Researcher: The target is a NIPSNAP domain-containing protein from Shewanella.

Target sequence: MNVTCHVKYIINPDMIEEFEHYAQLWIPLVEKFGGQHHGYFLPSEGANDIALALFSFPSLADYETYRNESANDADCLAAFDYAKKHKFILRYERNFMRPILN

Starting nanobody, numbered sequentially along the chain: QVQLVETGGGLVQAGGSLRLSCVASGGIFSLMDLGWFRQAPGKERDFVAGIFWNNDFTYYQDSVKGRFTISRDNAKNTVYLQMNSLKPEDTAVYYCKAEQFDLDEDLEFLLVWGRGTLVTVSS

Backbone model:
Amino acid sequence: MNVTCHVKYIINPDMIEEFEHYAQLWIPLVEKFGGQHHGYFLPSEGANDIALALFSFPSLADYETYRNESANDADCLAAFDYAKKHKFILRYERNFMRPILN
Amino acid sequence: QVQLVETGGGLVQAGGSLRLSCVASGGIFSLMDLGWFRQAPGKERDFVAGIFWNNDFTYYQDSVKGRFTISRDNAKNTVYLQMNSLKPEDTAVYYCKAEQFDLDEDLEFLLVWGRGTLVTVSS
């Protein structure tokens, strides 16, 4: 795995349980398309509205294949619809990083 | 409904340059993630370059790093691909892609492709 996608979410702090359910859907979905999910990280102490996700792919090309195929996958569409219905994600930001993992 | 139209393709000699343009209509361009892909005859569509809406972060396939530059002009609803030091292996149909994730509208995860523009690099 040569690239890690870091996603920072600003979430509605009254809807942490809904966000947690969304995160649980996405962990296996990223792996379905060849990614390695490193987990979601939810608010604990400090800011009450920041969540992070980290997952890796062998390359940026593999990440882009995942995005293209997820747009037509029924399980991914259902997860997006869940987020649309509940509106717990207020903003997000993505960055690609070089992993150093043990 | 988002639509994408690419222009700027053509025939160019190796070592030359081209600039591709992709004009978007519909949607909110400043909230789109944008990218360029290419498909050579008999091959799958390959990623070339991308740019994120929220921080204008650019990223490139290794084979084009240092030669190609993606950029956007939100005032013109246009994403560009500047291609320098072109090689015969860059010959392909180049496609623009837009991805919009808007949680507050009639949500579809919108992934839209342009019709493509042919780039031919002769030796």

All structures and binding outcomes here are computed predictions, with no experiments behind them.

What does Y59->W + F101->M do to the nanobody?

Modeller: It gives a large predicted loss. In the parent, CDR2's Y59 lies against target L60, E64 and F96 and hydrogen-bonds to E64, while CDR3's F101 meets target F80 and Y92. Tryptophan lacks the tyrosine hydroxyl, and methionine lacks a ring. Either could matter, but the mutant cannot be placed reliably on the target.

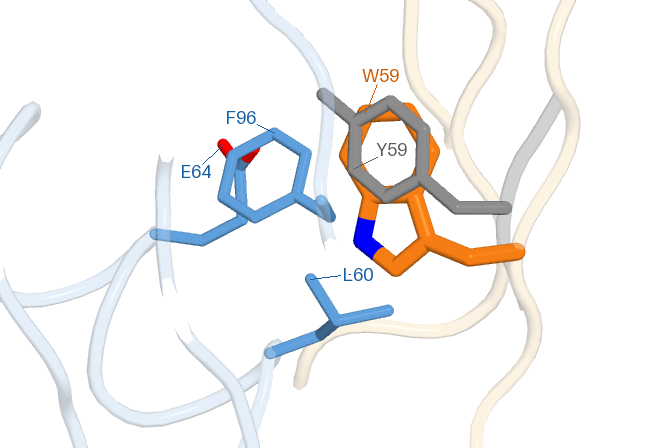
Y59->W beside target L60, E64 and F96, with the old side chain gray, the new one orange and target residues blue. Only one of the repeated predictions is pictured each time, with dashes for its possible hydrogen bonds; the text counts only contacts that most of the models share.

Researcher: What about E99->L + L107->F, both in CDR3?

Modeller: The pair is predicted to be very damaging. The parent's E99 forms a salt bridge with target R67, and its L107 touches target K84, with a backbone hydrogen bond as well. The mutant's binding mode is uncertain, but leucine cannot pair with arginine's charge, a plausible cost.

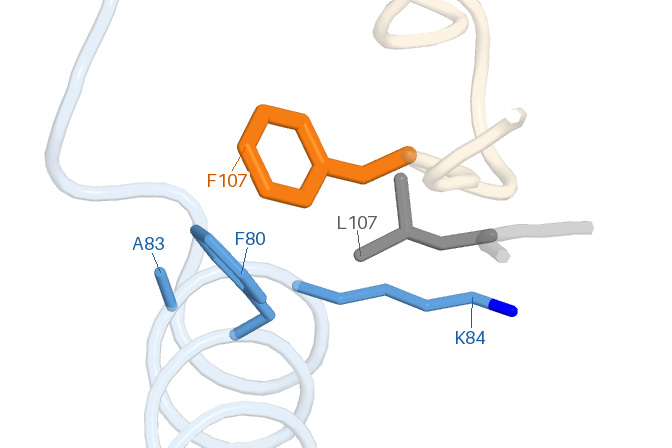
L107->F overlaid on the parent's pose, near target F80, A83 and K84.

Researcher: And F57->L + F101->L?

Modeller: The predicted effect is negative. Both parent rings rest on aromatics, CDR2's F57 on target F96 and F101 on target F80 and Y92. Leucine is hydrophobic too, but may cover these surfaces less well. There is no dependable mutant complex to confirm that.

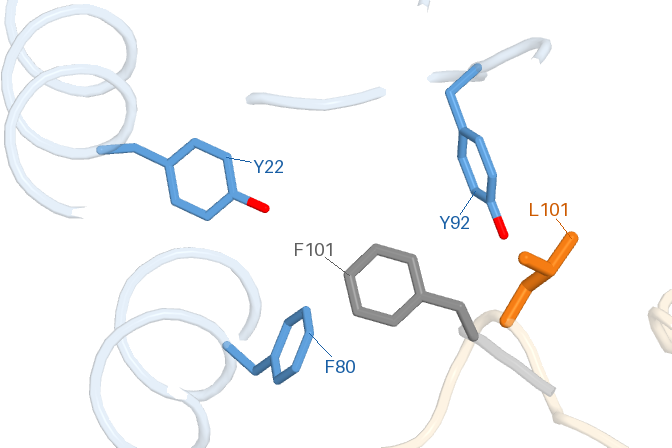
F101->L overlaid on the parent's pose, near target Y22, F80 and Y92.

Researcher: How does N54->K + E99->K fare?

Modeller: It brings a large predicted loss. In the parent, CDR2's N54 touches target E93, so a lysine there might seem complementary. At 99, however, lysine puts a positive charge where glutamate pairs with target R67. Repulsion is a reasonable inference, though the new contacts are unresolved and neither mutation is tested alone.

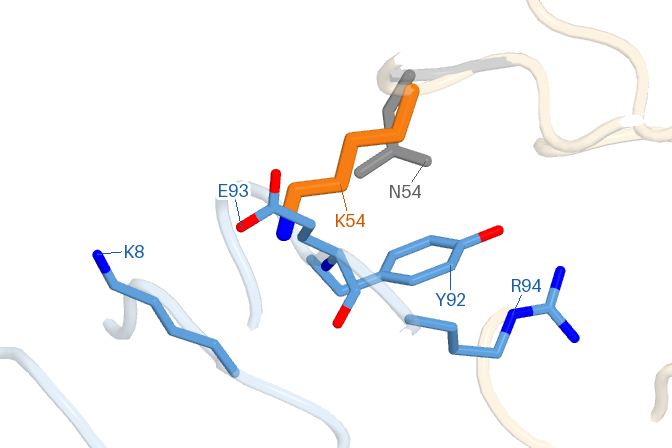
N54->K superimposed on the parent's pose, with target K8, Y92, E93 and R94.

Researcher: What happens with E99->L + L111->M?

Modeller: The predicted effect is strongly negative. The parent's L111, in CDR3, sits against target A71; where methionine would sit is unclear. Every mutant that removes E99, the partner of target R67, does badly, which points to that salt bridge without isolating it.

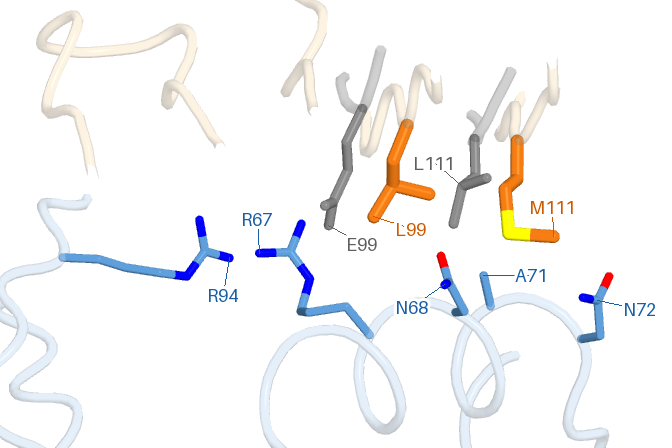
L111->M and E99->L among target R67, N68, A71, N72 and R94.

Researcher: And D33->E + L111->Q?

Modeller: That is predicted to be damaging. The parent's D33, in CDR1, forms a salt bridge with target R94, and glutamate keeps the charge but reaches farther. Glutamine puts a polar group where leucine meets the nonpolar target A71. Without a trustworthy placement, I cannot separate these possible costs.

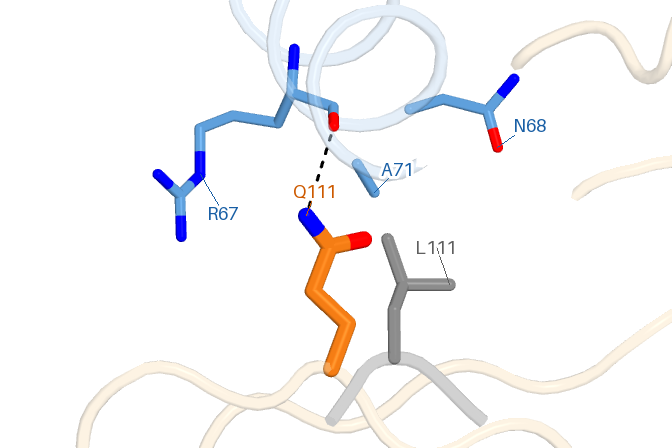
L111->Q beside target R67, N68 and A71.

Researcher: What does Y59->R + F109->L give?

Modeller: A large predicted loss. Arginine could in principle pair with target E64, but it gives up the ring lying on target L60 and F96. Leucine removes another ring, which in the parent's CDR3 contacts target A71 and F80. Lost aromatic packing may be responsible, although the mutant's position is uncertain.

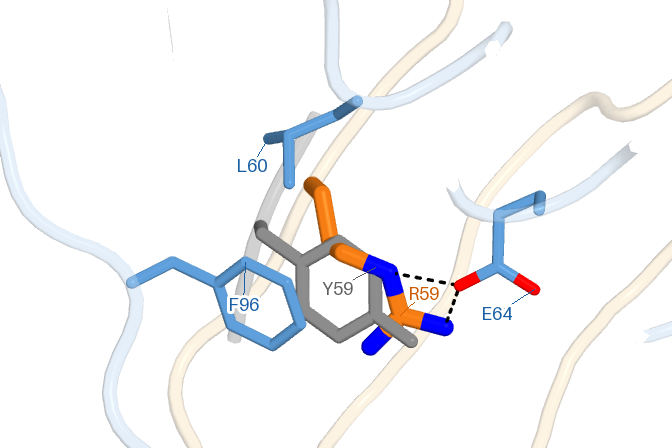
Y59->R with target L60, E64 and F96.

Researcher: How about F57->Y + L103->M + D104->E?

Modeller: The predicted effect is negative, so the starting design is still the parent. Its F57 contacts target F96, while in CDR3 its L103 rests on target I89 and its D104 grazes target K87. All three mutations are conservative, and with no reliable mutant complex, the contacts do not explain the result.

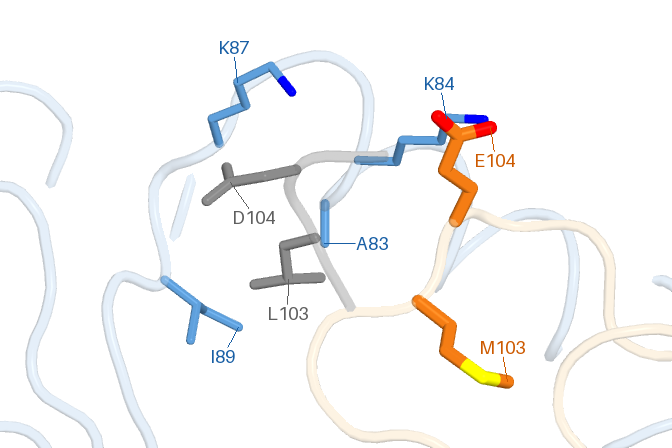
L103->M and D104->E overlaid on the parent's pose, near target A83, K84, K87 and I89.

Researcher: And N54->S + F101->W?

Modeller: This is a predicted gain, and the mutant becomes the parent. W101 keeps the contacts with target F80 and Y92 and also reaches target Y22 and A83, suggesting that the larger ring fills this hydrophobic patch better. Position 54 trades contact with target E93 for a hydrogen bond to the backbone of target Y92, and the nanobody's E105 now meets target K87. Either mutation could contribute.

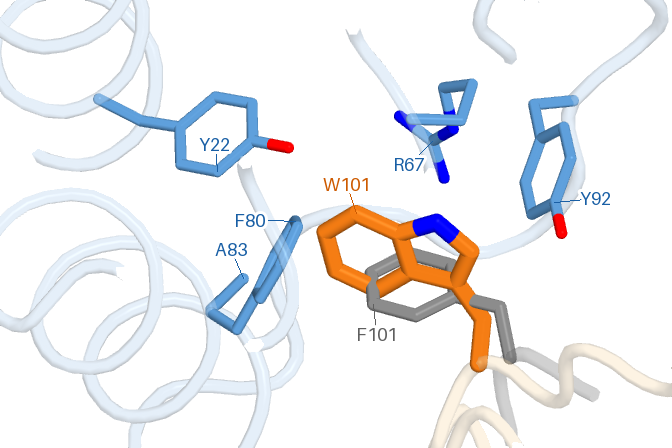
F101->W among target Y22, R67, F80, A83 and Y92.

Researcher: What does D33->N + L107->V do?

Modeller: It is predicted to be tolerated, with essentially no change, and is not carried forward. Neutral N33 loses the salt bridge to target R94. L107 only brushes target K84 in this parent, whereas V107 settles against target I89. The nanobody also shifts, gaining contacts from F37 and R45 to target N68 and losing others, including F52's with target R94. Gains and losses may cancel.

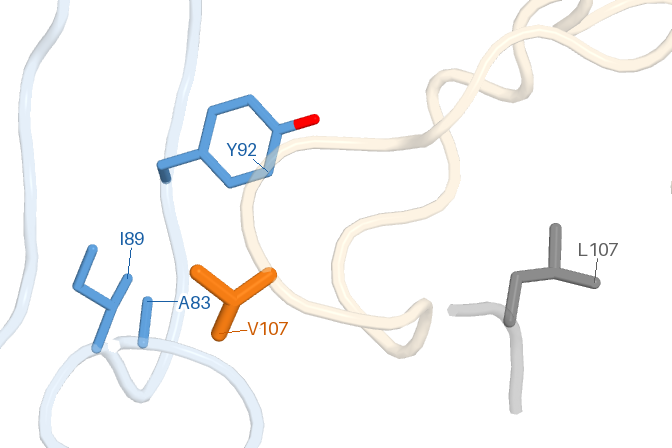
L107->V near target A83, I89 and Y92, with the parent overlaid on the new pose.

Researcher: What about D104->W + L107->Y?

Modeller: The pair is predicted to be advantageous, and both mutations enter the parent. Where leucine hardly reaches the target, Y107 lies against target A83, K84 and K87 and hydrogen-bonds to the backbone of target I89. W104 has no lasting contact in place of aspartate's slight one with target K87, so tyrosine seems the likelier contributor. Elsewhere, the nanobody's L103 gains target R91 and its E108 gains target K84, while its W53 and S54 lose interactions with target Y92 and its E105 leaves target K87.

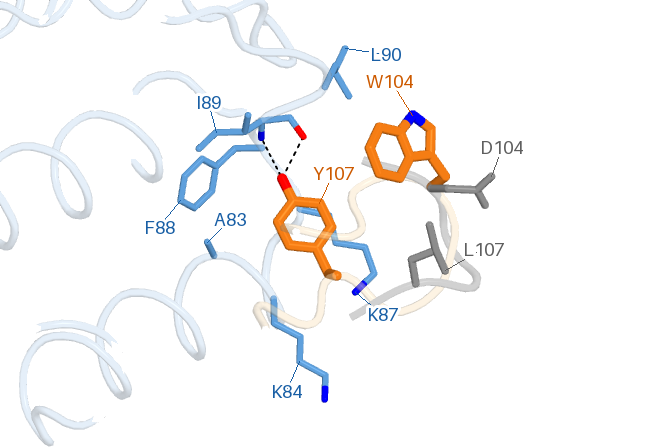
L107->Y and D104->W with target A83, K84, K87, F88, I89 and L90, the parent overlaid on the new pose.

Researcher: How does F57->Y + F109->V compare?

Modeller: It shows a large predicted loss. Tyrosine adds a hydroxyl to the ring beside target F96, and valine is probably too short to span target A71 and F80 as F109 does. The new contacts are unknown, but both mutants that shrink F109 fare very poorly, each with another mutation present.

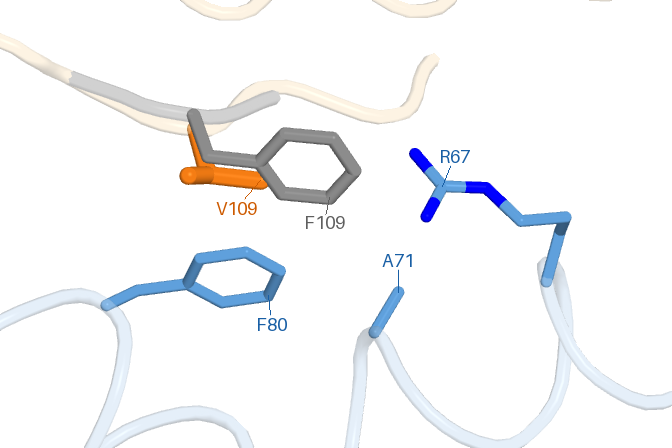
F109->V beside target R67, A71 and F80.

Researcher: And F52->Y + Y107->H?

Modeller: That is predicted to be severely damaging. The parent's F52, in CDR2, rests against target R94 and F96, where an extra hydroxyl may not fit. Histidine is shorter than tyrosine and may miss the backbone of target I89. Both ideas are tentative, since no convincing complex emerges.

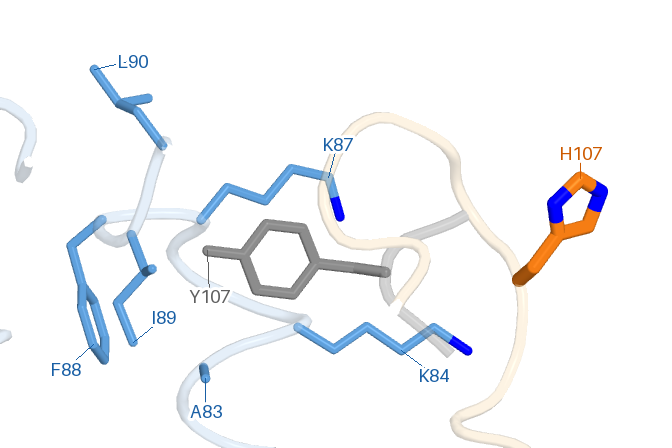
Y107->H superimposed on the parent's pose, with target A83, K84, K87, F88, I89 and L90.

Researcher: What happens with W53->G + D56->N + Q100->L?

Modeller: The predicted effect is positive, and all three join the parent. In CDR2, W53 only skims target Y92, and glycine makes no stable contact. Neither CDR2's position 56 nor CDR3's position 100 steadily engages the target before or after. The contacts leave this gain unexplained.

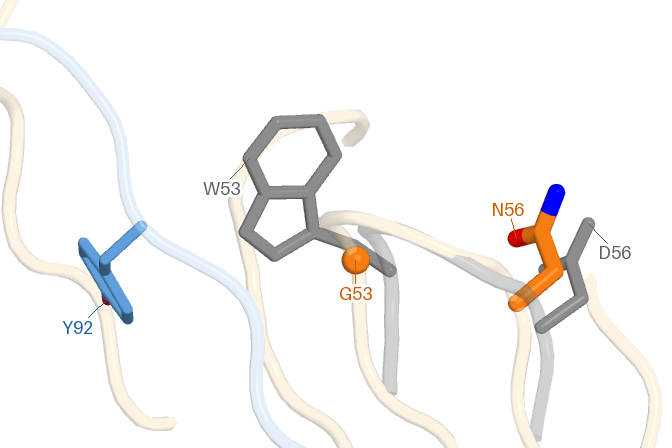
W53->G and D56->N, shown with target Y92.

Researcher: How about F52->Q + N55->S, both in CDR2?

Modeller: The predicted loss is large. Q52 still touches target F96 but loses the ring's contact with target R94. The parent's N55 hydrogen-bonds to that arginine's backbone, whereas the shorter serine finds no steady partner. A weaker hold on this strand probably outweighs a new contact between framework F37 and target N68.

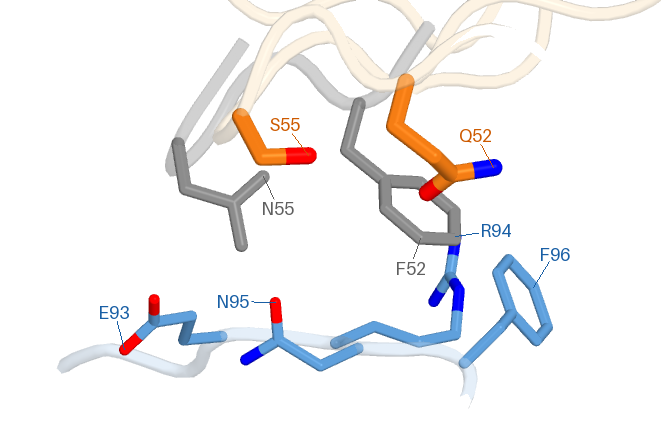
F52->Q and N55->S beside target E93, R94, N95 and F96.

Researcher: And W101->M + L103->F?

Modeller: The predicted effect is strongly negative. The parent's W101 contacts target F80, A83, I89 and Y92, of which methionine keeps only F80. F103 retains leucine's contacts with target I89 and Y92 but loses target R91, and the nanobody's Y107 stops packing against target I89. This fits a preference for a broad ring at 101, though F103 may share the blame.

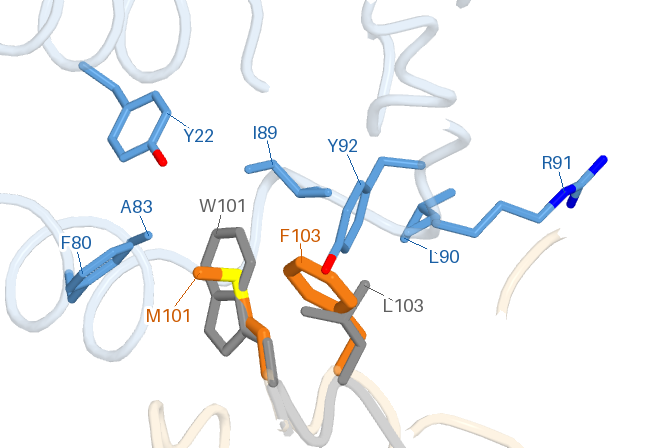
L103->F and W101->M among target Y22, F80, A83, I89, L90, R91 and Y92.

Researcher: Which design is best overall?

Modeller: The one carrying W53->G + N54->S + D56->N + Q100->L + F101->W + D104->W + L107->Y, a large predicted gain over the start, with a confidently modelled interface.

Its sequence: QVQLVETGGGLVQAGGSLRLSCVASGGIFSLMDLGWFRQAPGKERDFVAGIFGSNNFTYYQDSVKGRFTISRDNAKNTVYLQMNSLKPEDTAVYYCKAELWDLWEDYEFLLVWGRGTLVTVSS

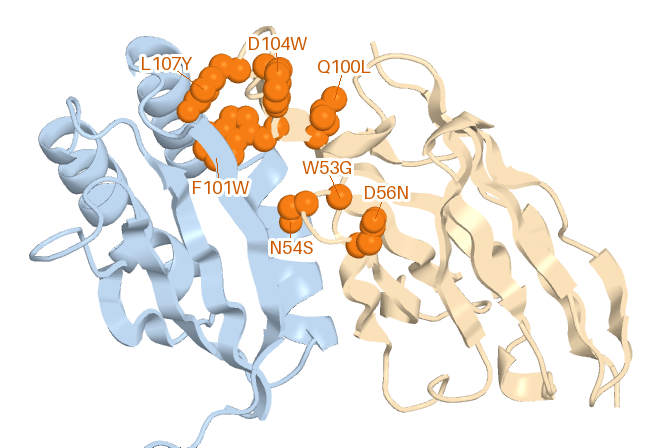
The whole final complex, with the target pale blue, the nanobody pale orange and side chains that differ from the start as orange spheres.

Researcher: What does this target want from a binder?

Modeller: The predictions favor large hydrophobic side chains in CDR3 over target F80, A83, I89 and Y92: tryptophan at 101, leucine at 103, phenylalanine at 109, and at 107 a tyrosine that both packs and hydrogen-bonds. In CDR2 they favor the rings of F52, F57 and Y59 around target F96, with N55 bonding to the backbone of target R94.

Complementary charges accompany these patches: the nanobody's E99 pairs with target R67, K97 with target E64, E108 with target K84 and D33 with target R94, though that last pair appears dispensable alongside L107->V. Framework F37, F47 and W113 add packing, untested by mutation, and L111 covers target A71.

The predictions argue against swapping the interface rings for smaller or nonaromatic side chains, and against removing or reversing the charge at 99. Since every mutant combines mutations, each preference at a single position remains an inference.